# Reading a Binder Interface, One Variant at a Time

The target is a SnoaL-like domain-containing protein from Cyanophyceae.

Target sequence: MSTISTQAIATLIANYFAATRAMDVEAWLETFAEDAIDYDPVGGAVLEGHTAIRQFFLSIAGMFETVGLTEEFVHIVDNEVAVKWTGRGIGKNGHEVIFEGIDIFEINAAGKIQTLRAYWNPEVAIAALQR

Starting binder, the first baseline: SLKEEIKRALEELAELAKRAFPSFDEEAFVENFDELLEEAGEDEEGLKEIYDFAESLLSFVRNYKKYAER

Modelled complex:
């Protein structure tokens, strides 16, 4: 009995995205293993461990009055998850920002995110915030 | 002053964002922040919000592709 259940994985993923909508960094960070690696975005930042991952979340949240990610579909195979999501928020400059991406998660035996690869283009969000 | 801190953060942010994001419009960026600063006037709470916003953007851009230098 070393495998995490599909239901536990589904709950973890739901908690991850709900925490983004609540803008609750500690609840979000709790979904990550302490030594997790977050490639966010892929091709950009590589965030190792809770300290780096927390600071990333705070930098994103600090740009917005409100922001959150909504999972549009979730596909679970064994301990890996593919998620298409939509991001929506109001920047502190008052502008609406809409963006989207795909996350690939690897979940460890303790039911935490061990690896996240987030495929999204920050330029869309930055362009909206500079207007 | 807080306004000087904001201006310093904006200068670094514009420099980094130009390199990181091909569509970055420095002129629009500067105008948006000038408008925010004018609306805040001498309101310390308003100025702090602008500072936190600028620093959050700066923190994000600093980590993104290490200034997109490759």
């Amino acid at each position: 009995m070393s495998t995490i259940s599909t239901q536990a994985i589904a709950t973890l993923i739901a908690n991850y995205f709900a925490a983004t909508r609540a803008m609750d960094v500690e609840a979000w960070l709790e979904t990550f293993a302490e030594d997790a690696i977050d490639y966010d975005p892929v091709g950009g930042a590589v965030l190792e461990g809770h300290t780096a991952i927390r600071q990333f979340f705070l930098s994103i949240a600090g740009m917005f009055e409100t922001v959150g990610l909504t999972e549009e579909f979730v596909h679970i195979v064994d301990n890996e998850v593919a998620v298409k999501w939509t991001g929506r928020g109001i920047g502190k400059n008052g502008h609406e920002v809409i963006f989207e991406g795909i996350d690939i998660f690897e979940i460890n035996a303790a039911g935490k995110i061990q690896t996240l690869r987030a495929y999204w283009n920050p330029e869309v969000a930055i362009a909206a915030l500079q207007r | 002053s807080l306004k000087e801190e904001i201006k310093r953060a904006l200068e670094e942010l514009a420099e980094l964002a130009k390199r990181a994001f091909p569509s970055f419009d420095e002129e629009a960026f500067v105008e948006n922040f000038d408008e925010l600063l004018e609306e805040a006037g001498e309101d310390e709470e308003g100025l702090k919000e602008i500072y936190d916003f600028a620093e959050s953007l700066l923190s994000f851009v600093r980590n993104y592709k290490k200034y997109a230098e490759r």

Every structure and every verdict on binding below is computed from predicted models; nothing has been measured.

## 1. Phe21 and Phe29

This variant combines p.Phe21Thr and p.Phe29His. In the baseline, loop residue Phe21 rests against the target's Pro122, Glu123 and Ile126, while Phe29, on helix 2, only grazes target Gln130.

Basically, p.Phe21Thr with p.Phe29His pushes predicted binding downward, and the baseline stays. The model no longer places the binder reliably, so no new contacts can be read. A likely reason is that small, polar Thr cannot replace the broad nonpolar ring beside Pro122 and Ile126.

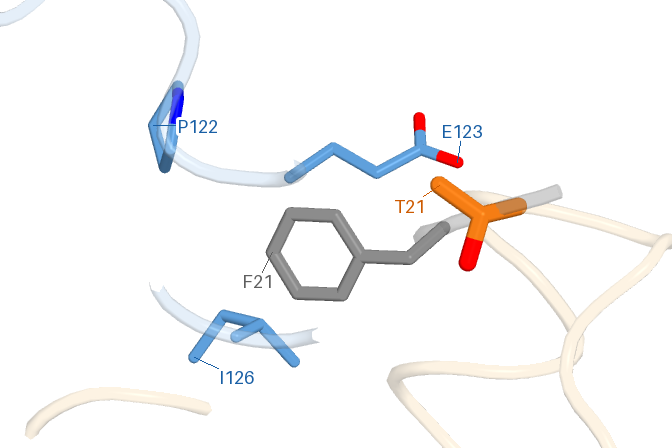
p.Phe21Thr laid onto the earlier pose, with the old side chain gray, the new one orange, and target Pro122, Glu123 and Ile126 blue. Throughout, dashed lines are the polar contacts of just the one model drawn; a bond that most other predictions lack is treated as absent in the text.

## 2. Asp25, Asn32 and Phe60

The mutations are p.Asp25Gln, p.Asn32Gln and p.Phe60Val. Asp25 hydrogen-bonds to target Gln130 through its backbone. The Asn32 side chain hydrogen-bonds to the backbone of Gln130 and lies along Arg131. Phe60, on helix 3, sits among target Phe56, Ile60, Met63, Trp120, Pro122 and Ile126.

When these three mutations are introduced into the baseline, binding to the target is predicted to be weakened. The baseline is unchanged. No trustworthy pose remains to show which mutation matters most, though Val is much smaller than Phe and probably fills less of the nonpolar pocket.

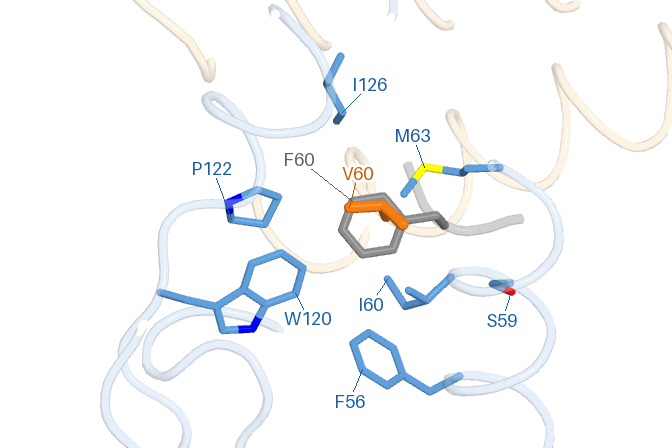
p.Phe60Val beside target Phe56, Ser59, Ile60, Met63, Trp120, Pro122 and Ile126.

## 3. Glu49 and Asn63

Here p.Glu49Lys joins p.Asn63Ile, both on helix 3. Glu49 has no steady target contact, and Asn63 just grazes target Ala45.

The p.Glu49Lys, p.Asn63Ile variant — a keeper; it is predicted to bind the target far better, and it becomes the baseline. Ile63 now rests against target Phe56 and Ser59, a plausible gain from placing a nonpolar side chain near an aromatic one. Lys49 still touches nothing steadily. The whole pose shifts, however: Lys66 gains a hydrogen bond to target Gln55, and Phe53 exchanges Met63 for Leu129, while Asp25 loses its bond to Gln130. The credit therefore cannot be divided with certainty.

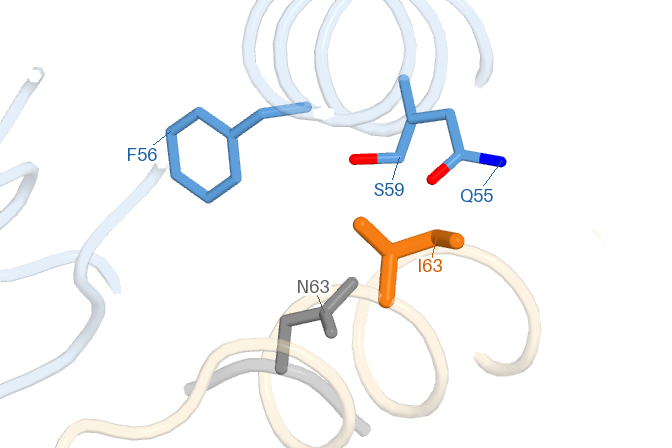
p.Asn63Ile beside target Gln55, Phe56 and Ser59.

## 4. Phe53 and Phe60

The variant carries p.Phe53Lys and p.Phe60Tyr. Phe53 lies against target Lys92, Asn93 and Leu129. Phe60 is surrounded by Phe56, Ser59, Ile60, Met63, Pro122 and Ile126 of the target.

Predicted binding after p.Phe53Lys and p.Phe60Tyr is far weaker, so the baseline stands. The new pose is too uncertain to interpret. One likely contributor is charge: Lys53 would bring a positive group close to the target's own Lys92.

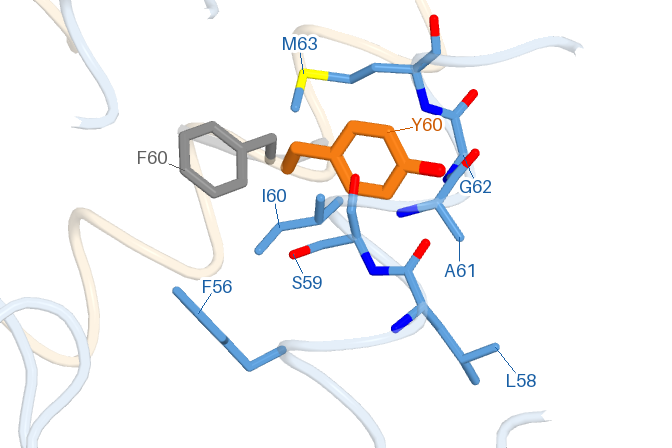
p.Phe60Tyr laid onto the earlier pose, with target Phe56, Leu58, Ser59, Ile60, Ala61, Gly62 and Met63.

## 5. Phe24, Ile63 and Tyr64

Three mutations arrive together: p.Phe24Arg, p.Ile63Val and p.Tyr64Glu. Phe24 grazes target Glu123 and Gln130, Ile63 rests on Phe56 and Ser59, and Tyr64 covers Pro41, Gly44 and Ala45.

If the baseline is edited by these three mutations, it is predicted to bind the target far less strongly. It is left as it was. No reliable contacts survive in the model. Replacing aromatic Tyr64 with charged Glu beside Pro41 and Ala45 is a probable cost, but the other two changes may share the blame.

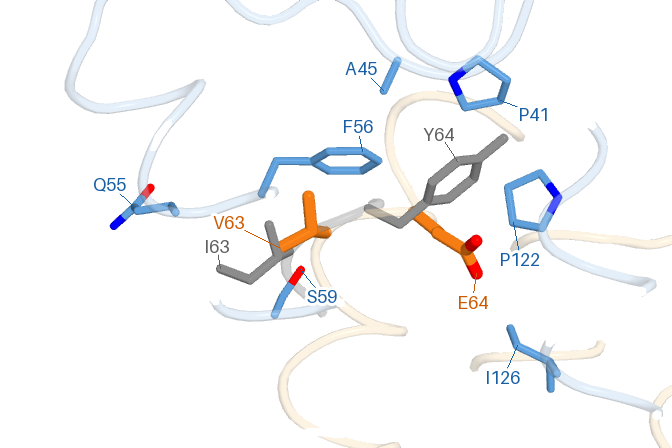
p.Tyr64Glu and p.Ile63Val laid onto the earlier pose, with target Pro41, Ala45, Gln55, Phe56, Ser59, Pro122 and Ile126.

## 6. Phe24, Leu57 and Phe60

This variant has p.Phe24His, p.Leu57Arg and p.Phe60Tyr. Phe24 again only grazes Glu123 and Gln130. Leu57 lies against target Met63 and Leu129, and Phe60 keeps the surroundings described in variant 4.

Basically, this trio pushes predicted binding sharply downward, and the baseline does not change. The binder is not placed dependably. Arg57 probably suits the site poorly, since it sets a charge against two nonpolar target side chains.

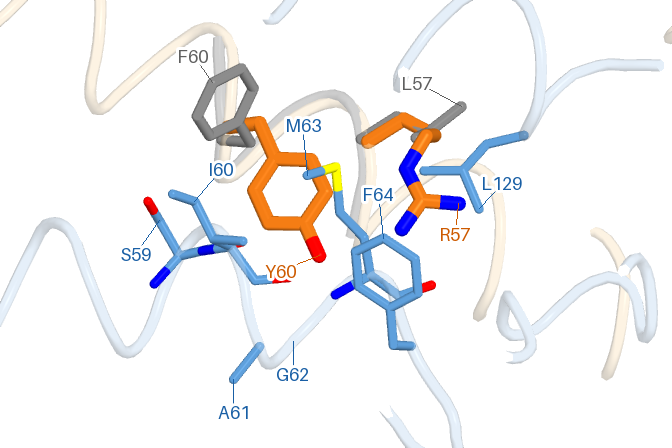
p.Phe60Tyr and p.Leu57Arg laid onto the earlier pose, with target Ser59, Ile60, Ala61, Gly62, Met63, Phe64 and Leu129.

## 7. Pro22, Phe53 and Ser56

The mutations are p.Pro22Glu, p.Phe53Met and p.Ser56Asn. Pro22, in the loop, grazes target Glu123. Phe53 touches Lys92, Asn93 and Leu129, and Ser56 sits against Met63.

When p.Pro22Glu, p.Phe53Met and p.Ser56Asn are introduced into the baseline, binding to the target is predicted to be greatly weakened. The baseline holds. Without a dependable pose the causes cannot be separated, but Glu22 would probably place one negative charge near another, target Glu123.

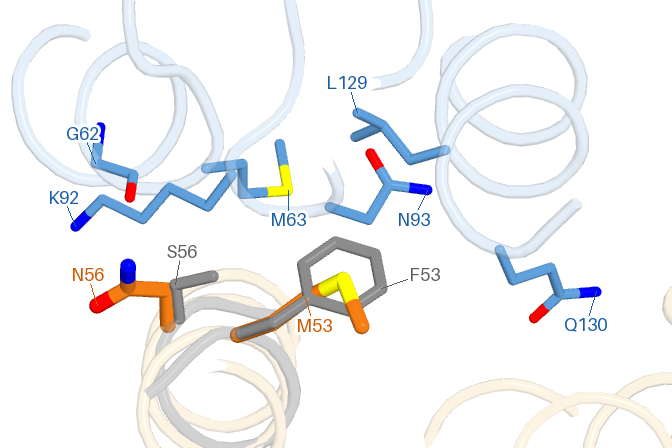
p.Phe53Met and p.Ser56Asn laid onto the earlier pose, with target Gly62, Met63, Lys92, Asn93, Leu129 and Gln130.

## 8. Phe53, Phe60 and Lys66

Now p.Phe53Trp, p.Phe60Ile and p.Lys66Ala are combined. Phe53 and Phe60 have the contacts already described, and Lys66 hydrogen-bonds to target Gln55.

The p.Phe53Trp, p.Phe60Ile, p.Lys66Ala variant — a drop; it is predicted to bind the target far worse. The baseline remains in place. Again the model gives no pose worth reading. Ala66 has no polar group with which to keep the bond to Gln55, and Ile60 lacks an aromatic ring; either loss could contribute.

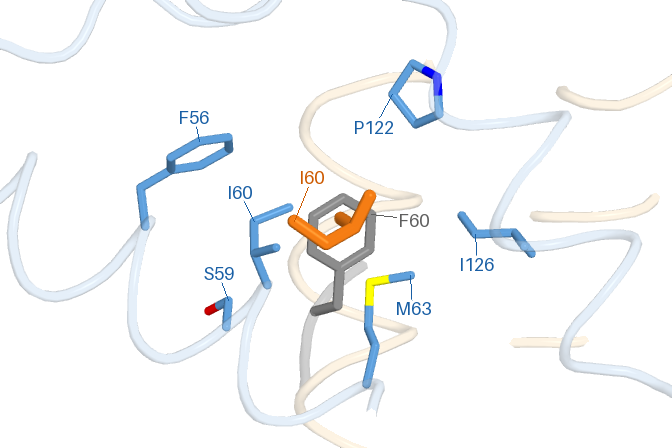
p.Phe60Ile beside target Phe56, Ser59, Ile60, Met63, Pro122 and Ile126.

## 9. Lys7, Asn32 and Tyr67

This variant brings p.Lys7Tyr, p.Asn32Glu and p.Tyr67Gly. Lys7, on helix 1, has no steady contact. Asn32 lies against target Gln130. Tyr67 bonds backbone to backbone with Val46, rests on Leu47 and Ala52, and hydrogen-bonds to Gln55.

Predicted binding after these mutations is stronger, and the variant becomes the baseline. Glu32 hydrogen-bonds to target Asn93 and His95, a polar match that may help offset the contacts lost at Tyr67. Gly67 merely skims Gly43, Gly44 and Ala45. Elsewhere, Lys49 forms a salt bridge with target Glu65, Leu36 meets Asn93, and Asp25 regains its backbone bond to Gln130. No single mutation can claim the gain.

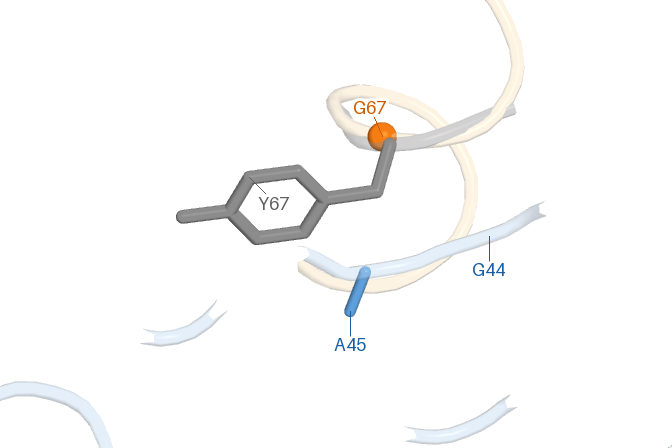
p.Tyr67Gly, with the old binder laid onto the new pose, beside target Gly44 and Ala45.

## 10. Asp25, Lys48 and Ala68

The three mutations are p.Asp25Asn, p.Lys48Glu and p.Ala68Lys. Asp25 holds its backbone bond to target Gln130, Lys48 has no steady contact, and Ala68, near the end of helix 3, grazes Gly43 and Gly44.

If the baseline is edited in this way, it is predicted to bind the target more strongly, and the edited design replaces it. Asn25 keeps the backbone bond, and Glu48 still makes no steady contact. Lys68 now lies against Gly44, probably because its longer side chain reaches farther than Ala. Ala28 also settles against Gln130. The contacts do not show which mutation matters most.

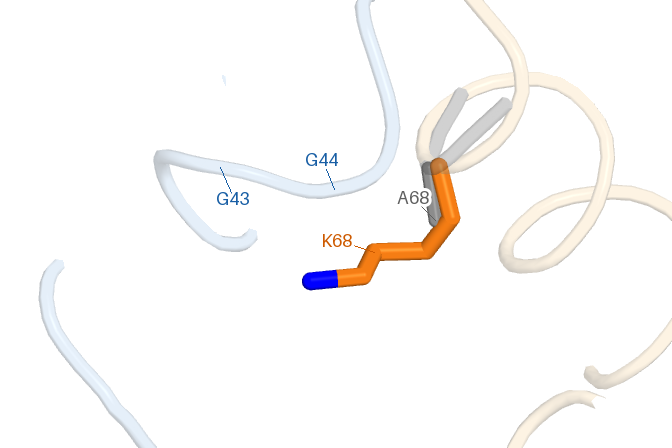
p.Ala68Lys beside target Gly43 and Gly44.

## 11. Ser23 and Val61

Here p.Ser23Thr is paired with p.Val61Leu. Ser23 makes backbone hydrogen bonds to target Glu123 and Gln130, and its side chain also bonds to Glu123. Val61 has no steady contact.

Basically, p.Ser23Thr with p.Val61Leu pushes predicted binding downward, leaving the baseline in place. Thr23 keeps both kinds of bond to Glu123 but loses the one to Gln130, perhaps because its side chain is bulkier. Glu32 also no longer rests on His95. Leu61 still has no steady contact, though its influence cannot be excluded.

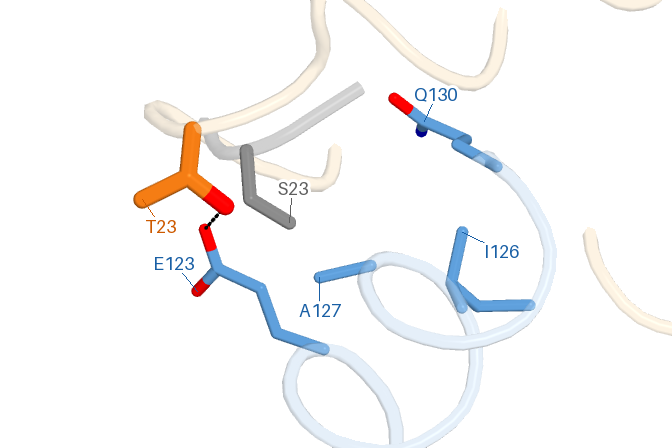
p.Ser23Thr, in the pair with p.Val61Leu, beside target Glu123, Ile126, Ala127 and Gln130.

## 12. Ser23, Leu37 and Leu57

This variant joins p.Ser23Thr to p.Leu37Ile and p.Leu57Ile. Ser23 has the bonds just described, Leu37 has no steady contact, and Leu57 lies against target Met63.

When the three are introduced into the baseline, binding to the target is predicted to be much weakened. The baseline persists. The pose cannot be trusted, and the contacts offer no explanation for so large a fall from such conservative changes.

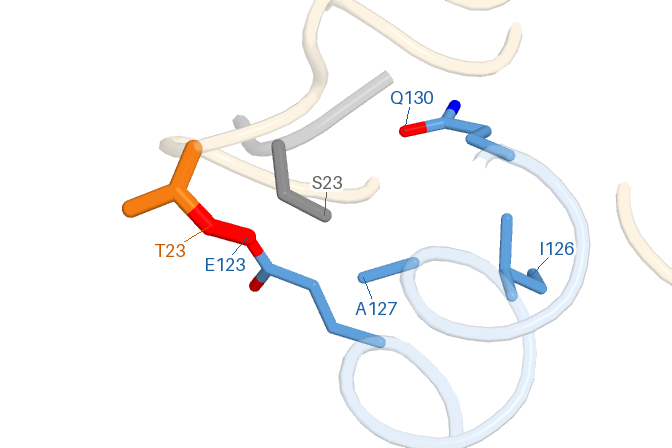
p.Ser23Thr, in the trio with p.Leu37Ile and p.Leu57Ile, beside target Glu123, Ile126, Ala127 and Gln130.

## 13. Ser23, Glu32 and Phe53

The mutations are p.Ser23Ala, p.Glu32Met and p.Phe53Asn. Ser23 bonds to Glu123 and Gln130, Glu32 bonds to Asn93 and His95, and Phe53 rests on Met63, Lys92 and Asn93.

The p.Ser23Ala, p.Glu32Met, p.Phe53Asn variant — a drop; it is predicted to bind the target far worse. The baseline is kept. Ala23 only brushes Glu123, Met32 turns to Leu129 and Gln130, and Asn53 retains Lys92 alone. The salt bridge from Lys49 to Glu65 disappears as well. The loss of polar groups at 23 and 32 probably contributes, alongside the smaller side chain at 53.

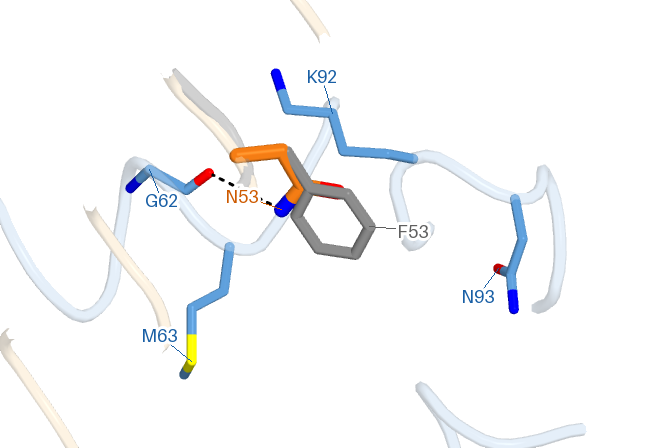
p.Phe53Asn beside target Gly62, Met63, Lys92 and Asn93.

## 14. Ser23 and Leu57

Only p.Ser23Thr and p.Leu57Ile are present. Ser23 bonds to target Glu123 and Gln130, and Leu57 lies against Met63.

Predicted binding after p.Ser23Thr and p.Leu57Ile is far weaker, so the baseline remains. Ile57 still meets Met63. Thr23 again keeps Glu123 and loses the backbone bond to Gln130, while Ala28 leaves Gln130 and Phe29 leaves Leu129. These losses fit the direction of the result, but they do not separate the two mutations.

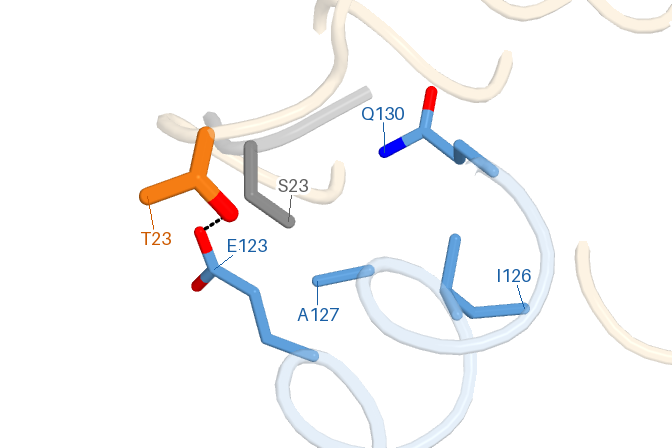
p.Ser23Thr, in the pair with p.Leu57Ile, beside target Glu123, Ile126, Ala127 and Gln130.

## 15. Phe24, Glu32 and Lys49

The variant contains p.Phe24Ile, p.Glu32Met and p.Lys49Arg. Phe24 grazes target Ile126 and Gln130, Glu32 bonds to Asn93 and His95, and Lys49 pairs with Glu65 while touching Lys92.

If the baseline is edited by these mutations, it is predicted to bind the target less strongly, and it is not replaced. Ile24 gains Ile126 and Ala127, and Arg49 keeps the salt bridge and adds a hydrogen bond to the backbone of Lys92. Met32, however, has no charged group to bond with Asn93 and His95, which may outweigh those gains.

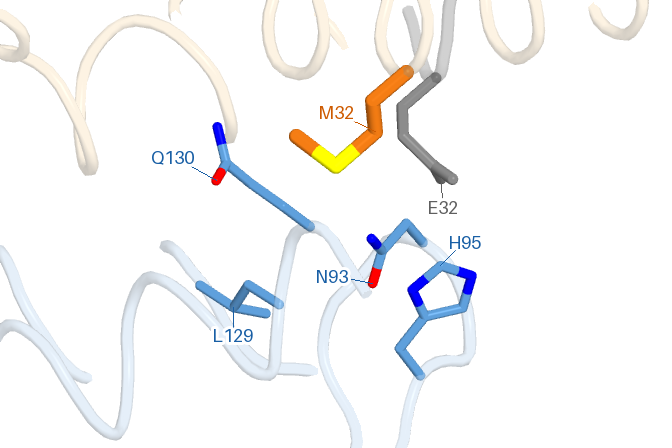
p.Glu32Met beside target Asn93, His95, Leu129 and Gln130.

## 16. Phe29, Glu32 and Leu57

Here p.Phe29Trp, p.Glu32Leu and p.Leu57Ile come together. Phe29 lies against target Leu129 and Gln130, Glu32 bonds to Asn93 and His95, and Leu57 meets Met63.

Basically, this trio pushes predicted binding nowhere, and the baseline is retained. Trp29 keeps both neighbors and adds a hydrogen bond to Gln130. Leu32 touches Asn93 but loses its polar bonds, and Ile57 still meets Met63. The gain at 29 may offset the loss at 32.

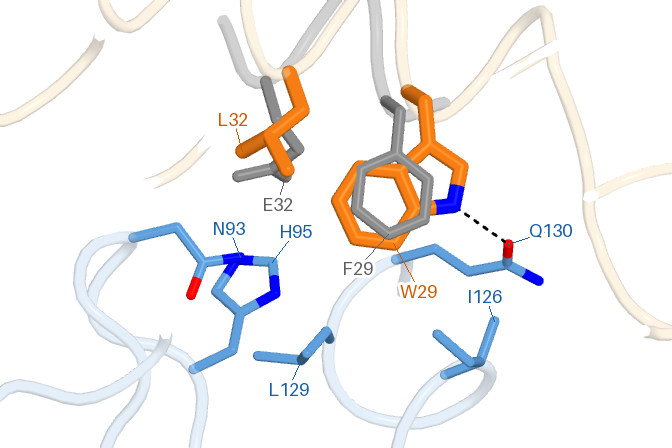
p.Phe29Trp and p.Glu32Leu beside target Asn93, His95, Ile126, Leu129 and Gln130.

## 17. Phe21 and Lys49

This variant has p.Phe21Leu and p.Lys49Ala. Phe21 covers target Pro122, Glu123 and Ile126. Lys49 forms its salt bridge with Glu65 and lies along Lys92.

When p.Phe21Leu and p.Lys49Ala are introduced into the baseline, binding to the target is predicted to be severely weakened. The baseline stays. Leu21 loses Pro122, and uncharged Ala49 cannot form the salt bridge. Phe60 also parts from Trp120. Both mutations plausibly cost something, in unknown proportion.

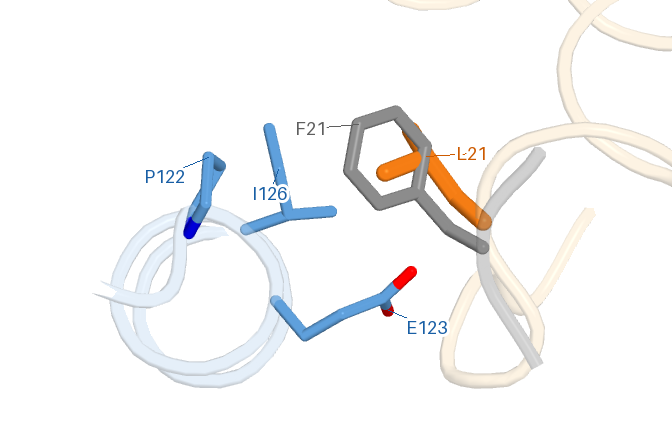
p.Phe21Leu beside target Pro122, Glu123 and Ile126.

## 18. Asn25, Phe60 and Gly67

The mutations are p.Asn25Gln, p.Phe60Asn and p.Gly67Ala. Asn25 has its backbone bond to target Gln130, Phe60 sits among Phe56, Ile60, Met63, Trp120 and Pro122, and Gly67 grazes Gly44 and Ala45.

The p.Asn25Gln, p.Phe60Asn, p.Gly67Ala variant — a drop; it is predicted to bind the target far worse. The baseline is not displaced. No dependable pose remains, but polar Asn60 is probably a poor substitute for Phe among so many nonpolar neighbors.

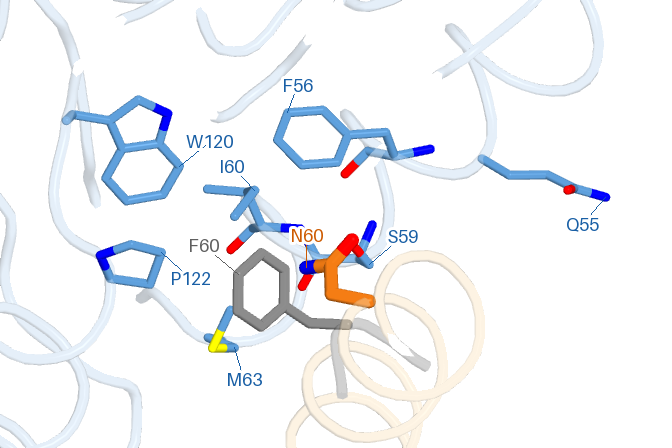
p.Phe60Asn laid onto the earlier pose, with target Gln55, Phe56, Ser59, Ile60, Met63, Trp120 and Pro122.

## 19. Ser23 and Glu32

The pair is p.Ser23Lys and p.Glu32Gln. Ser23 bonds to target Glu123 and Gln130, and Glu32 to Asn93 and His95.

Predicted binding after p.Ser23Lys and p.Glu32Gln is weaker, and the baseline stays. Lys23 keeps its backbone bond to Glu123 but loses its side-chain bond there and its backbone bond to Gln130. Gln32 keeps Asn93 and reaches the backbone of Leu129, Gln130 and Arg131, yet gives up His95. The new bonds evidently do not compensate in the model, perhaps because Gln lacks the charge of Glu.

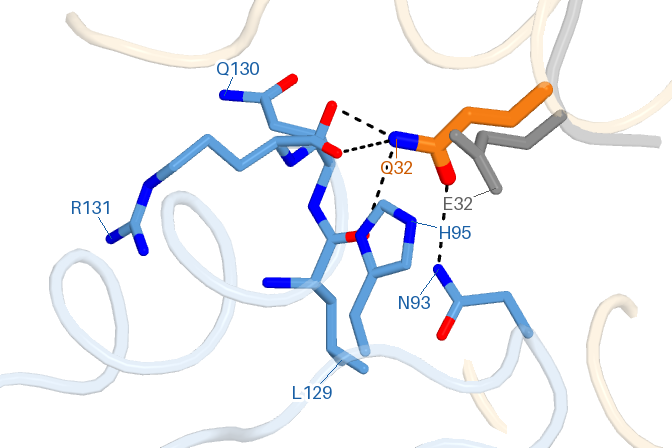
p.Glu32Gln beside target Asn93, His95, Leu129, Gln130 and Arg131.

## The Final Design

The best design overall is the one from variant 10, predicted to bind far better than the starting binder, with a confidently modelled interface.

Final sequence: SLKEEIYRALEELAELAKRAFPSFNEEAFVEEFDELLEEAGEDEEGLEKIYDFAESLLSFVRIYKKGKER

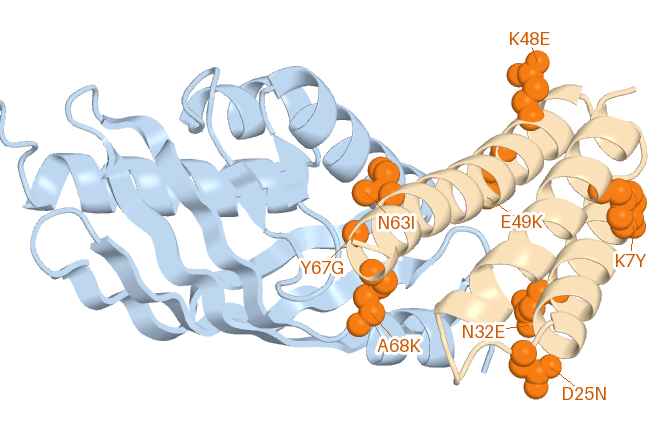
The whole final complex, with the target pale blue, the binder pale orange, and the side chains that differ from the start shown as orange spheres.

## What This Target Wants from a Binder

The predictions favor a nonpolar core on helix 3. Position 60 is the clearest case: Phe meets target Phe56, Ile60, Met63, Trp120 and Pro122, and every variant with Val, Tyr, Ile or Asn there scores worse, always in company. Phe is likewise favored at 53, where Lys, Met, Trp and Asn all appear in weaker variants, and at 21, against Pro122 and Ile126. Ile at 63 arrives with the largest gain, and Tyr64 covers Pro41 and Gly44. Leu57 is less strict, since Ile there appears both in much weaker variants and in one that holds level.

Around this core, the predictions favor polar side chains matched to their partners. Lys49 pairs with target Glu65, and Glu32 bonds to Asn93 and His95, although Leu at 32 is tolerated in one combination. Ser23 suits the turn beside Glu123 and Gln130; Thr, Ala and Lys all accompany losses. At position 25, the bond to Gln130 comes from the backbone, and both Asp and Asn keep it.

What to avoid, on this evidence, is charge or added polarity in the nonpolar core, negative charge near Glu123, and shrinking the large aromatic side chains. Most mutations were tested together, so these are well-supported leanings rather than isolated effects, and only experiment can show whether the design binds.